Engineer: The target is a PadR family transcriptional regulator from Bacillota.

Target sequence: MLIQTGGGLLEMCVLAVLDREDLYGYRLTRQVRQVLDVSESALYPVLRRLKKEGLLETYDTEMDGRNRRYYRMTAAGRERLTQYCSEWRQLTAGIDRILEGEWQDDKT

Starting minibinder: GEEEKARLLKEFKILAELLADEFLDKEAEKLVKKLLSKDAKVRKKAIKKLVKIFEEEAKKAGDYDIDELRKIADALLN

Modelled complex:
């Protein structure tokens, strides 16, 4: 599962936030940090990797007379997010069974 | 100690690179390179200048908080 790899949870959260709107880096990392206890410096390498892999892209736009670099999810990024969401549902359903004791112990 | 300051310097550099890129600030880009200097005076001067640049940019933007960068800088400069 991609979500179980190093940084998979962080990648999923970054892509999920961008699925709602394009954001500049500070706003993007701030929204992820509202949910995950990670530093801004831990998130920046994730942004760089996602861009290098073609899952994100950047564009520069003027806001209030100032240029800012925005992040936008690509079509490939959306496909990756769909896969992450499927894996998340599978993972959490399995974990919930463990936590609730609703799994079968096959000791035969 | 020296290990903690090395870690803080790496963290500061990552944040400064992000902010320089986000604000499209070419002076900040050049100053980030000086963080790799072996001369502590050169590194400290660059840290002070970067904090000043980003404080000005954040104030103009109105929606950015550089407290994390400032705290790391204070630890590196003291």
């Amino acid at each position: 599962m991609l979500i179980q790899t190093g940084g998979g949870l962080l990648e999923m959260c970054v892509l999920a936030v961008l699925d709602r709107e394009d954001l500049y880096g500070y706003r993007l990392t701030r929204q992820v940090r509202q949910v995950l206890d990670v530093s801004e410096s831990a998130l920046y390498p994730v942004l760089r990797r996602l861009k290098k892999e073609g899952l994100l892209e950047t564009y520069d736009t003027e806001m209030d007379g100032r240029n800012r670099r925005y992040y936008r999810m690509t079509a490939a990024g959306r496909e990756r997010l769909t896969q992450y969401c499927s894996e998340w549902r599978q993972l959490t359903a399995g974990i919930d069974r463990i936590l609730e004791g609703e799994w079968q112990d096959d000791k035969t | 100690g020296e290990e903690e300051k090395a870690r803080l310097l790496k963290e500061f550099k990552i944040l400064a690179e992000l902010l320089a890129d986000e604000f499209l600030d070419k002076e900040a880009e050049k100053l980030v390179k000086k963080l790799l200097s072996k001369d502590a005076k050169v590194r400290k001067k660059a840290i002070k200048k970067l904090v000043k640049i980003f404080e000005e940019e954040a104030k103009k933007a109105g929606d950015y908080d550089i407290d994390e960068l400032r705290k790391i800088a204070d630890a590196l400069l003291n």

Analyst: All structures and binding outcomes here are computed, not measured.

Engineer: The starting binder has no reliable placement on the target. What is the expected outcome of phenylalanine in place of its first-helix Leu18 and glutamine in place of loop residue Leu24?

Analyst: Probably much improved binding, making this mutant the reference. Phe18 rests against target Gly25, Tyr44 and Leu47, while Gln24 hydrogen-bonds to target Asn67. The ring may provide an anchor, though either mutation could be responsible.

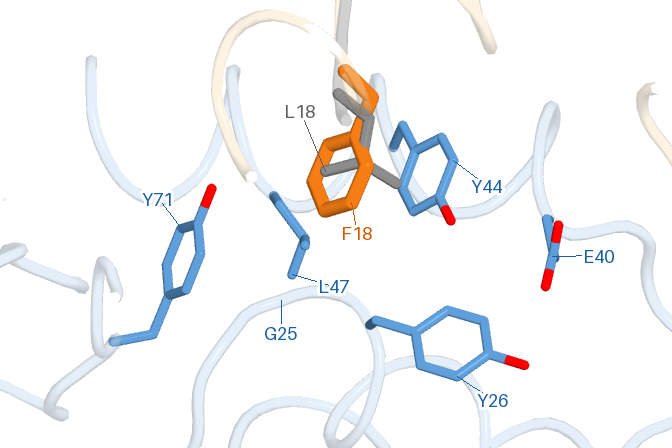
Phenylalanine (orange) in place of Leu18 (gray), with target residues including Gly25, Tyr44 and Leu47 (blue). In every panel, a dashed line is a polar contact in that particular model; the description keeps to bonds found in a majority of the models.

Engineer: Binder Glu22, in the first helix, hydrogen-bonds to the backbone of target Gly25 and Tyr26. What happens with asparagine in its place?

Analyst: Predicted binding gets weaker. Asn22 keeps those bonds, but binder Leu15 loses target Tyr44, and binder Asp63 loses target Arg68. The shorter side chain may shift the fit.

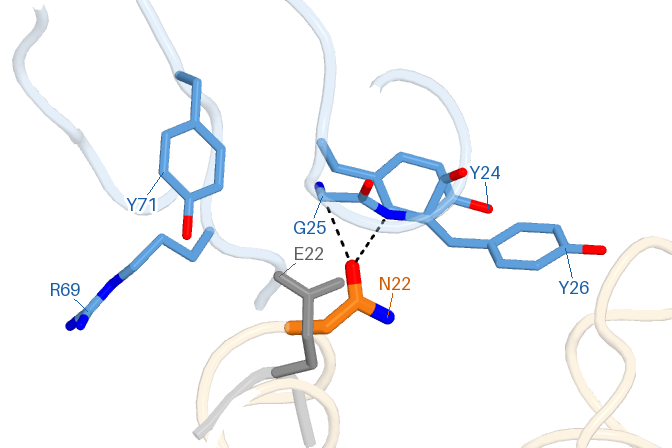
Asparagine in place of Glu22, with target Tyr24, Gly25 and Tyr26.

Engineer: Binder Glu17 has no stable partner, and the loop backbone at Asp65 bonds to target Tyr26. True or false: arginine in place of Glu17 plus asparagine in place of Asp65 costs binding.

Analyst: False; predicted binding is retained, and the reference stays. Asn65 keeps the backbone bond. Arg17 approaches the similarly positive target Arg48, but sacrifices no existing contact.

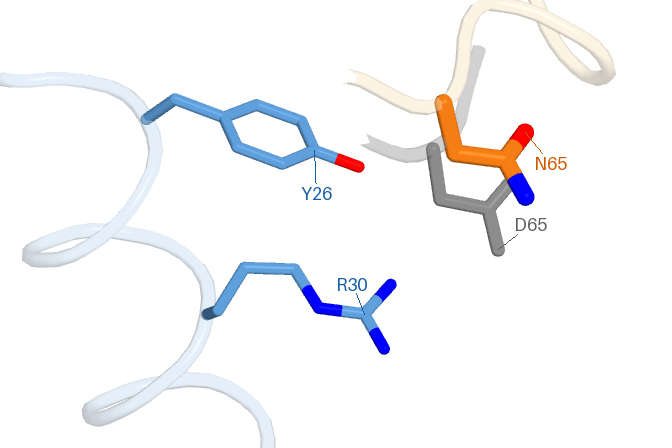
Asparagine in place of Asp65, with target Tyr26 and Arg30.

Engineer: Characterise the effect of histidine in place of Leu19, a first-helix residue without lasting target contact.

Analyst: Very favourable: predicted binding improves greatly, and this becomes the reference. His19 only grazes target Glu40, which hardly explains the gain. The effect may be indirect, as binder Ile14, Phe18 and Asp65 gain contacts with target Tyr44, Thr29 and Tyr26, respectively.

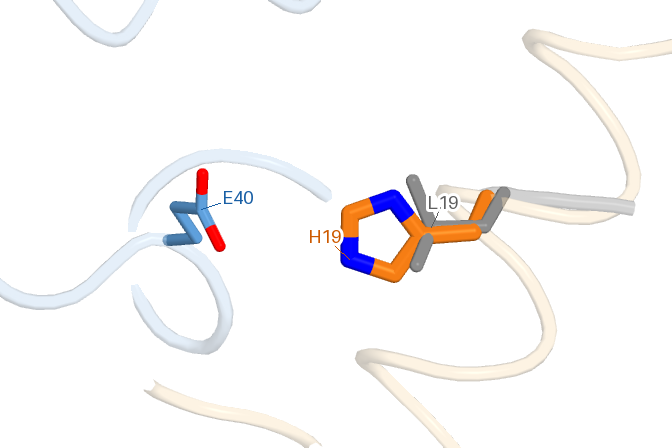
Histidine in place of Leu19, with target Glu40.

Engineer: Binder loop residue Tyr64 lies against target Tyr26. Does aspartate in its place compromise recognition?

Analyst: Yes, severely, in the prediction. Asp64 forms salt bridges with target Arg66 and Arg68, but binder Asp65 loses its bonds to target Tyr26, and binder Glu68 its bridge to target Arg33. The ring may hold this loop in position.

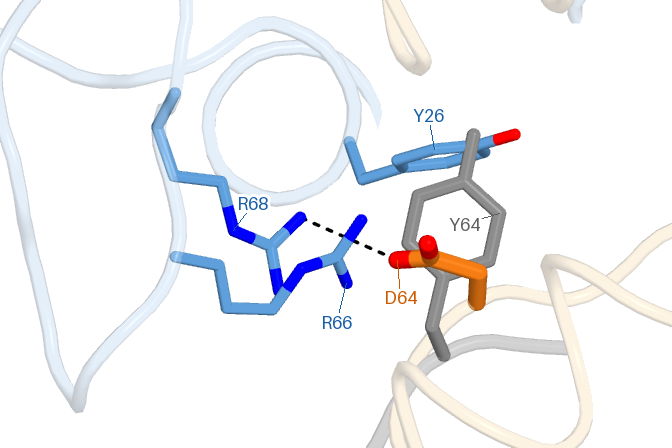
Aspartate in place of Tyr64, with target Tyr26, Arg66 and Arg68.

Engineer: What is expected from serine in place of Gly1, at the binder's tip, with no regular target contact?

Analyst: Probably unchanged binding, so the reference stands. Ser1 finds no partner either.

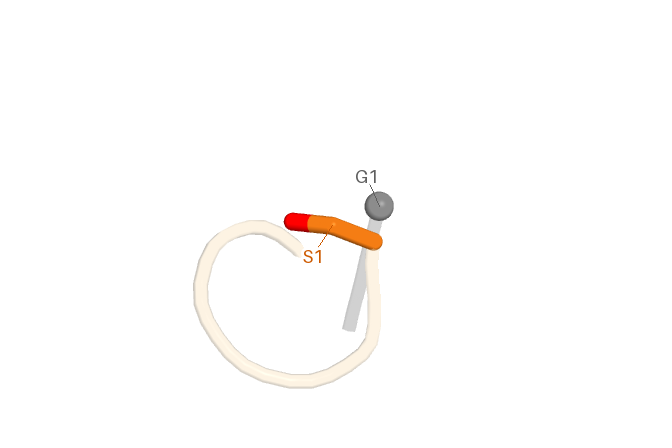
Serine in place of Gly1, with no target residue nearby.

Engineer: In the reference's first helix, Leu15 touches target Glu40 and Ser41, and Glu17 now forms a salt bridge with target Arg48. What happens with tyrosine in place of Leu15 and alanine in place of Glu17?

Analyst: Predicted binding gets much weaker. Tyr15 adds contact with target Tyr44, but Ala17 loses the bridge, and binder Glu68 loses its bond to target Glu40's backbone. Both added bulk and lost charge could contribute.

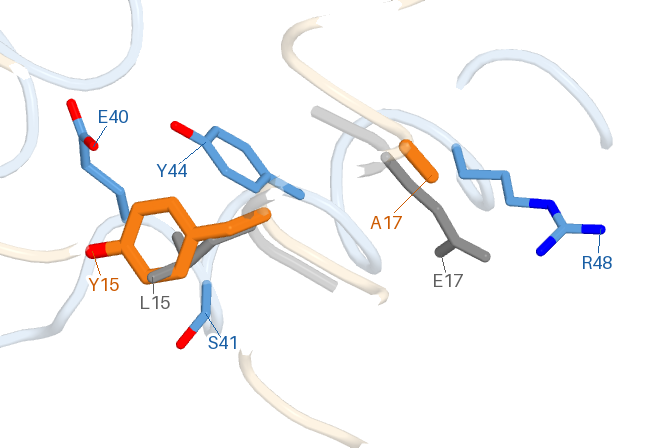
Tyrosine in place of Leu15 and alanine in place of Glu17, with target Glu40, Ser41, Tyr44 and Arg48.

Engineer: Binder Ala61, in the third helix, just brushes target Arg66 and Arg68. True or false: tryptophan in its place costs binding.

Analyst: False; modelled binding holds, and the reference is unchanged. Trp61 lies against both arginines and target Tyr24, while binder Phe18 loses target Thr29, possibly offsetting the extra packing.

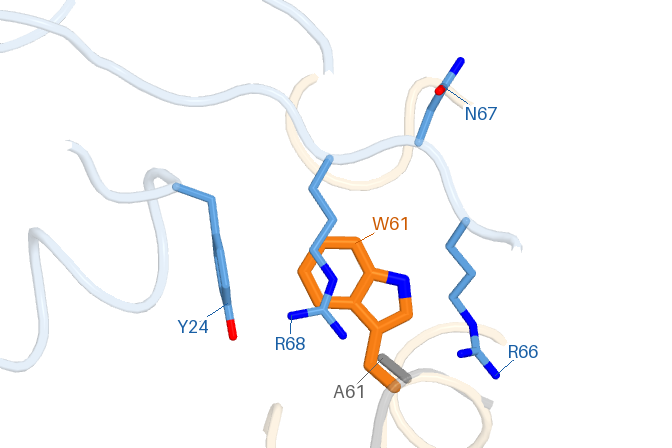
Tryptophan in place of Ala61, with target Tyr24, Arg66 and Arg68.

Engineer: Characterise leucine in place of Glu17, the partner of target Arg48, together with aspartate in place of that lightly engaged Ala61.

Analyst: Very unfavourable: predicted binding suffers greatly. Asp61 bridges to target Arg66 and Arg68, but Leu17 only skims target Tyr44 and Arg48. The new charge pairs may not repay the lost one.

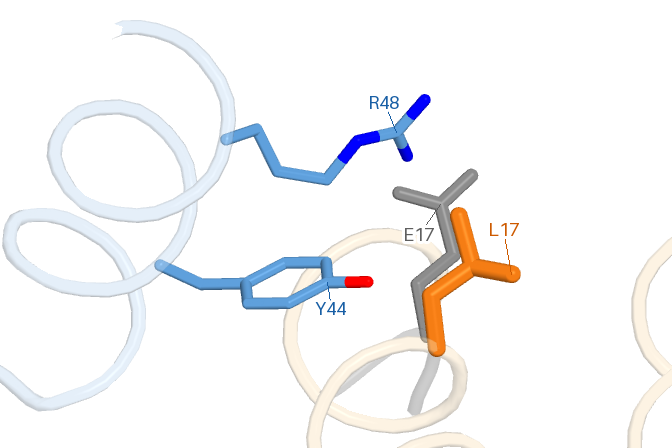
Leucine in place of Glu17, with target Tyr44 and Arg48.

Engineer: Binder Gln24 now bonds to target Asp60, and fourth-helix Glu68 engages target Arg33, Ser39 and Glu40. Does asparagine in place of Gln24, with histidine in place of Glu68, compromise recognition?

Analyst: Yes, predicted recognition is badly compromised. Asn24 switches to target Arg69, and His68 keeps only faint contact with target Glu40. Losing Glu68's salt bridge and its bond to the target backbone plausibly hurts, though the shorter Asn24 may too.

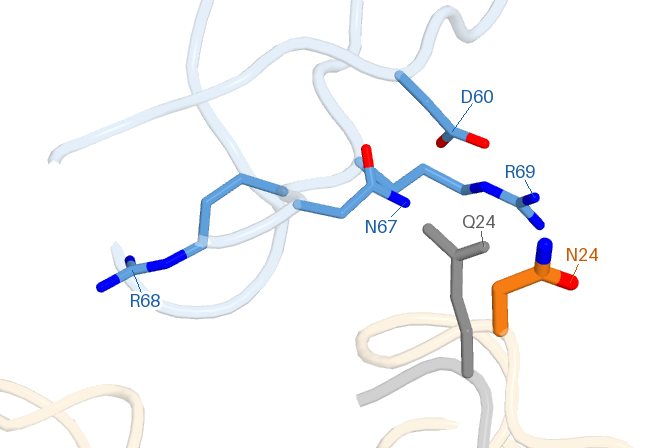
Asparagine in place of Gln24, with target Asp60 and Arg69.

Engineer: What is expected from serine in place of the unengaged Gly1, plus asparagine in place of Asp65, which hydrogen-bonds to target Tyr26?

Analyst: Probably unchanged binding, and neither is carried forward. Asn65 preserves the backbone and side-chain bonds, suggesting that charge is dispensable here.

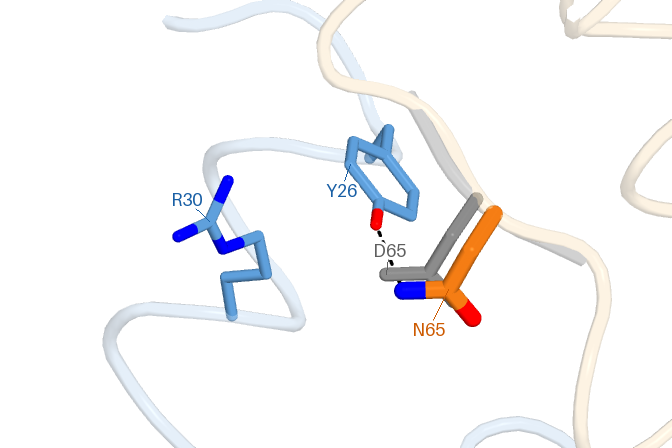
Asparagine in place of Asp65, with target Tyr26 and Arg30.

Engineer: What happens with glutamine in place of Glu22, which bonds to the backbone of target Gly25 and Tyr26?

Analyst: Computed binding weakens, although Gln22 keeps those bonds and adds contact with target Tyr24. Both neutral amides fall short, perhaps because a negative charge suits the exposed backbone NH groups where this target helix begins.

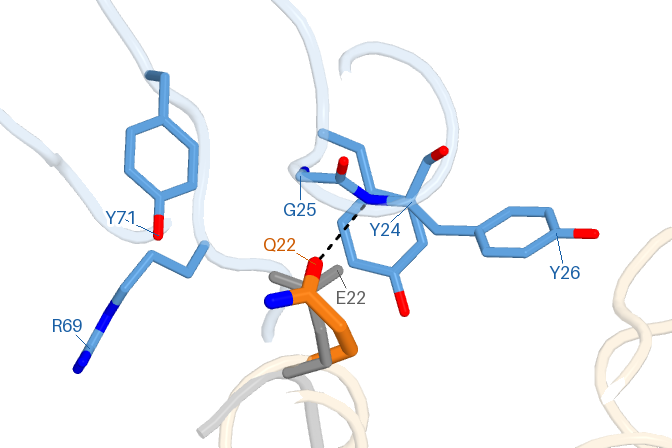
Glutamine in place of Glu22, with target Tyr24, Gly25 and Tyr26.

Engineer: The binder's first-helix Asp21 pairs with target Arg69, and its Tyr64 touches target Tyr26. True or false: phenylalanine in place of Asp21 plus leucine in place of Tyr64 costs binding.

Analyst: True, the predicted loss is large. Phe21 contacts target Thr58 and Arg69 without a salt bridge. Leu64 still touches target Tyr26, but binder Glu22 and Asp65 lose hydrogen bonding there. Greasy contact seems a poor substitute, though the mutations' effects cannot be separated.

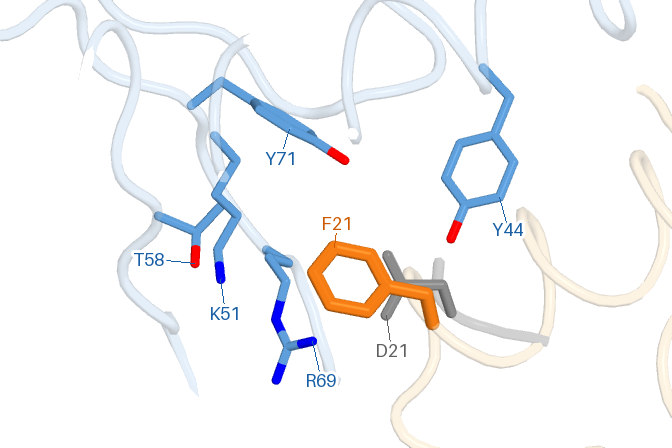
Phenylalanine in place of Asp21, with target Thr58 and Arg69.

Engineer: Characterise methionine alone in place of Glu17, the partner of target Arg48.

Analyst: Unfavourable: predicted binding suffers. Met17 scarcely reaches target Tyr44 and Arg48, so the missing salt bridge is the likely cause.

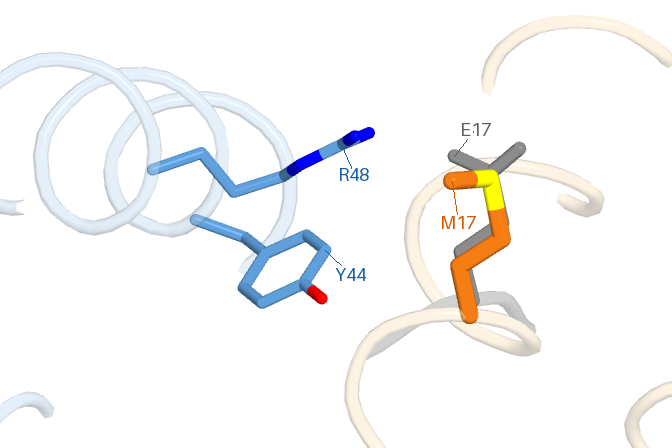
Methionine in place of Glu17, with target Tyr44 and Arg48.

Engineer: Does arginine in place of that same bridging Glu17 compromise recognition?

Analyst: Yes, modelled recognition drops sharply. Arg17 puts positive charge beside target Arg48. It was tolerated in the earlier double mutant, probably because that reference had no bridge here to lose.

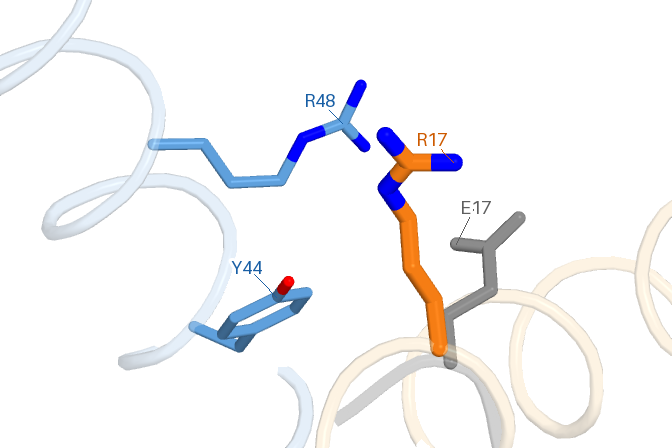
Arginine in place of Glu17, with target Tyr44 and Arg48.

Engineer: Binder Phe18 sits against target Gly25, Thr29 and Tyr44, and binder Tyr64 against target Tyr26. What is expected from leucine in place of Phe18 and isoleucine in place of Tyr64?

Analyst: Probably much diminished binding. Leu18 reaches only target Tyr44. Ile64 keeps target Tyr26, but binder Asp65 loses its backbone bond there. Smaller aliphatic side chains may fill these sites less well than rings.

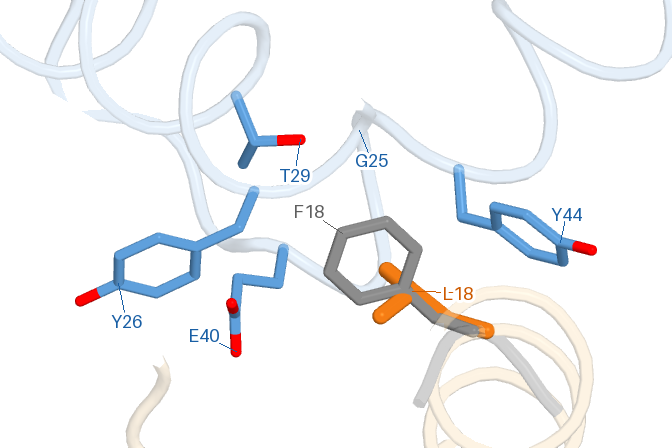
Leucine in place of Phe18, with target Gly25, Thr29 and Tyr44.

Engineer: The binder's first-helix Glu11 hydrogen-bonds to target Ser41. What happens with aspartate in its place, again with leucine in place of Phe18?

Analyst: Predicted binding gets far weaker. Asp11 touches target Ser41 without the bond, and Leu18 again loses target Gly25 and Thr29. Both may lack reach, though neither is tried alone.

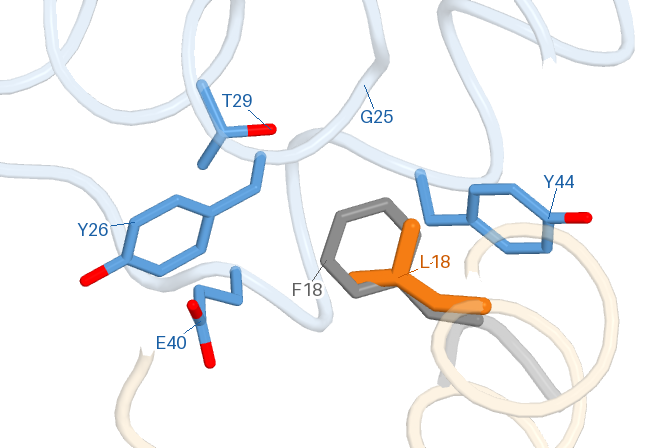
Leucine in place of Phe18, with target Gly25, Thr29 and Tyr44.

Engineer: True or false: glutamine in place of Glu11 and lysine in place of Asp21, the respective partners of target Ser41 and Arg69, cost binding.

Analyst: True, predicted binding falls steeply. Gln11 keeps its hydrogen bond, whereas Lys21 cannot pair with the positive target Arg69, and binder Glu68 loses target Arg33. The charge reversal is the likelier cause, but is not isolated.

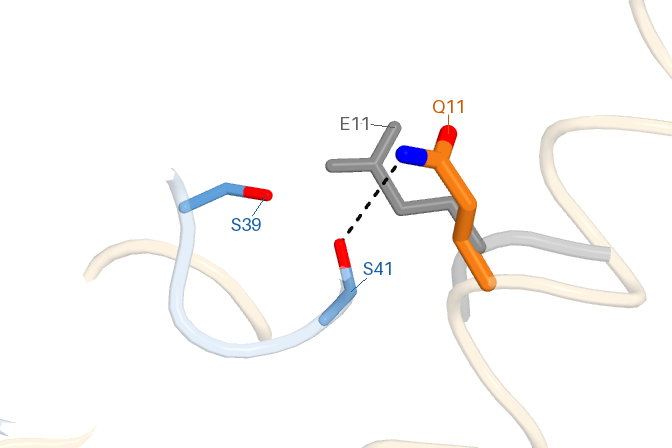
Glutamine in place of Glu11, with target Ser39 and Ser41.

Engineer: Characterise methionine in place of Glu17, which bridges to target Arg48, with tryptophan in place of loop residue Asp63, which grazes target Tyr26.

Analyst: Unfavourable: computed binding suffers. Met17 rests on target Tyr44, while Trp63 meets target Tyr24 and Tyr26, bonding to the latter through its backbone. These additions apparently fail to replace the salt bridge.

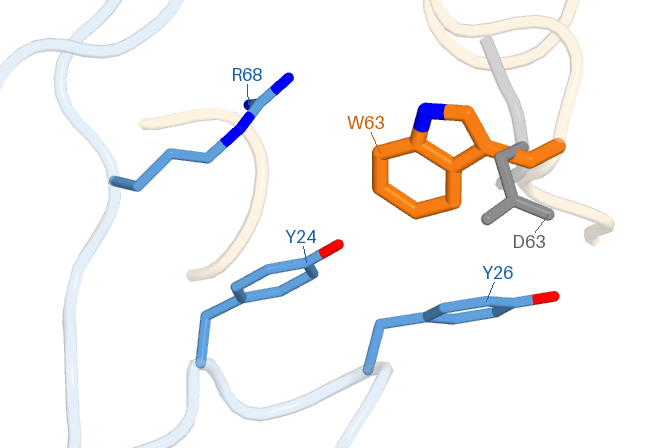
Tryptophan in place of Asp63, with target Tyr24, Tyr26 and Arg68.

Engineer: Which design comes out best overall?

Analyst: The mutant carrying Phe18, His19 and Gln24, with a confidently modelled interface and far better predicted binding than the start: GEEEKARLLKEFKILAEFHADEFQDKEAEKLVKKLLSKDAKVRKKAIKKLVKIFEEEAKKAGDYDIDELRKIADALLN

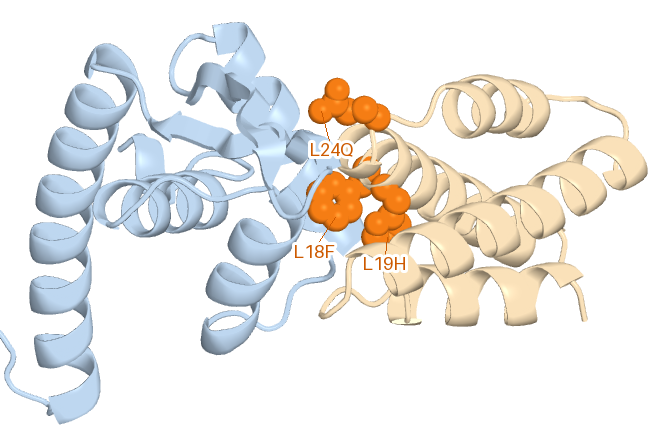
The final complex, with the target pale blue, the binder pale orange and the mutated side chains as orange spheres.

Engineer: What does this target want from a binder?

Analyst: The predictions favour a helix with an aromatic ring at position 18 against target Gly25, Thr29 and Tyr44, supported by hydrophobic Ile14 and Leu15. Around it they favour acidic residues: Glu17 for target Arg48, Asp21 for target Arg69, and Glu22 for the target backbone at Gly25 and Tyr26. Long polar side chains at binder positions 11 and 24 reach target Ser41 and Asp60, and histidine is preferred to leucine at 19 for unclear reasons.

Further along the binder, aromatic Tyr64 and a hydrogen-bonding aspartate or asparagine at 65 hold target Tyr26, while Glu68 pairs with target Arg33. The predictions argue against neutralising or reversing the acids at 17, 21, 22 and 68, or shrinking the rings at 18 and 64, though the evidence for 18, 21 and 68 comes only from paired mutations. Extra contacts with target Arg66 and Arg68 bring no predicted gain in these mutants.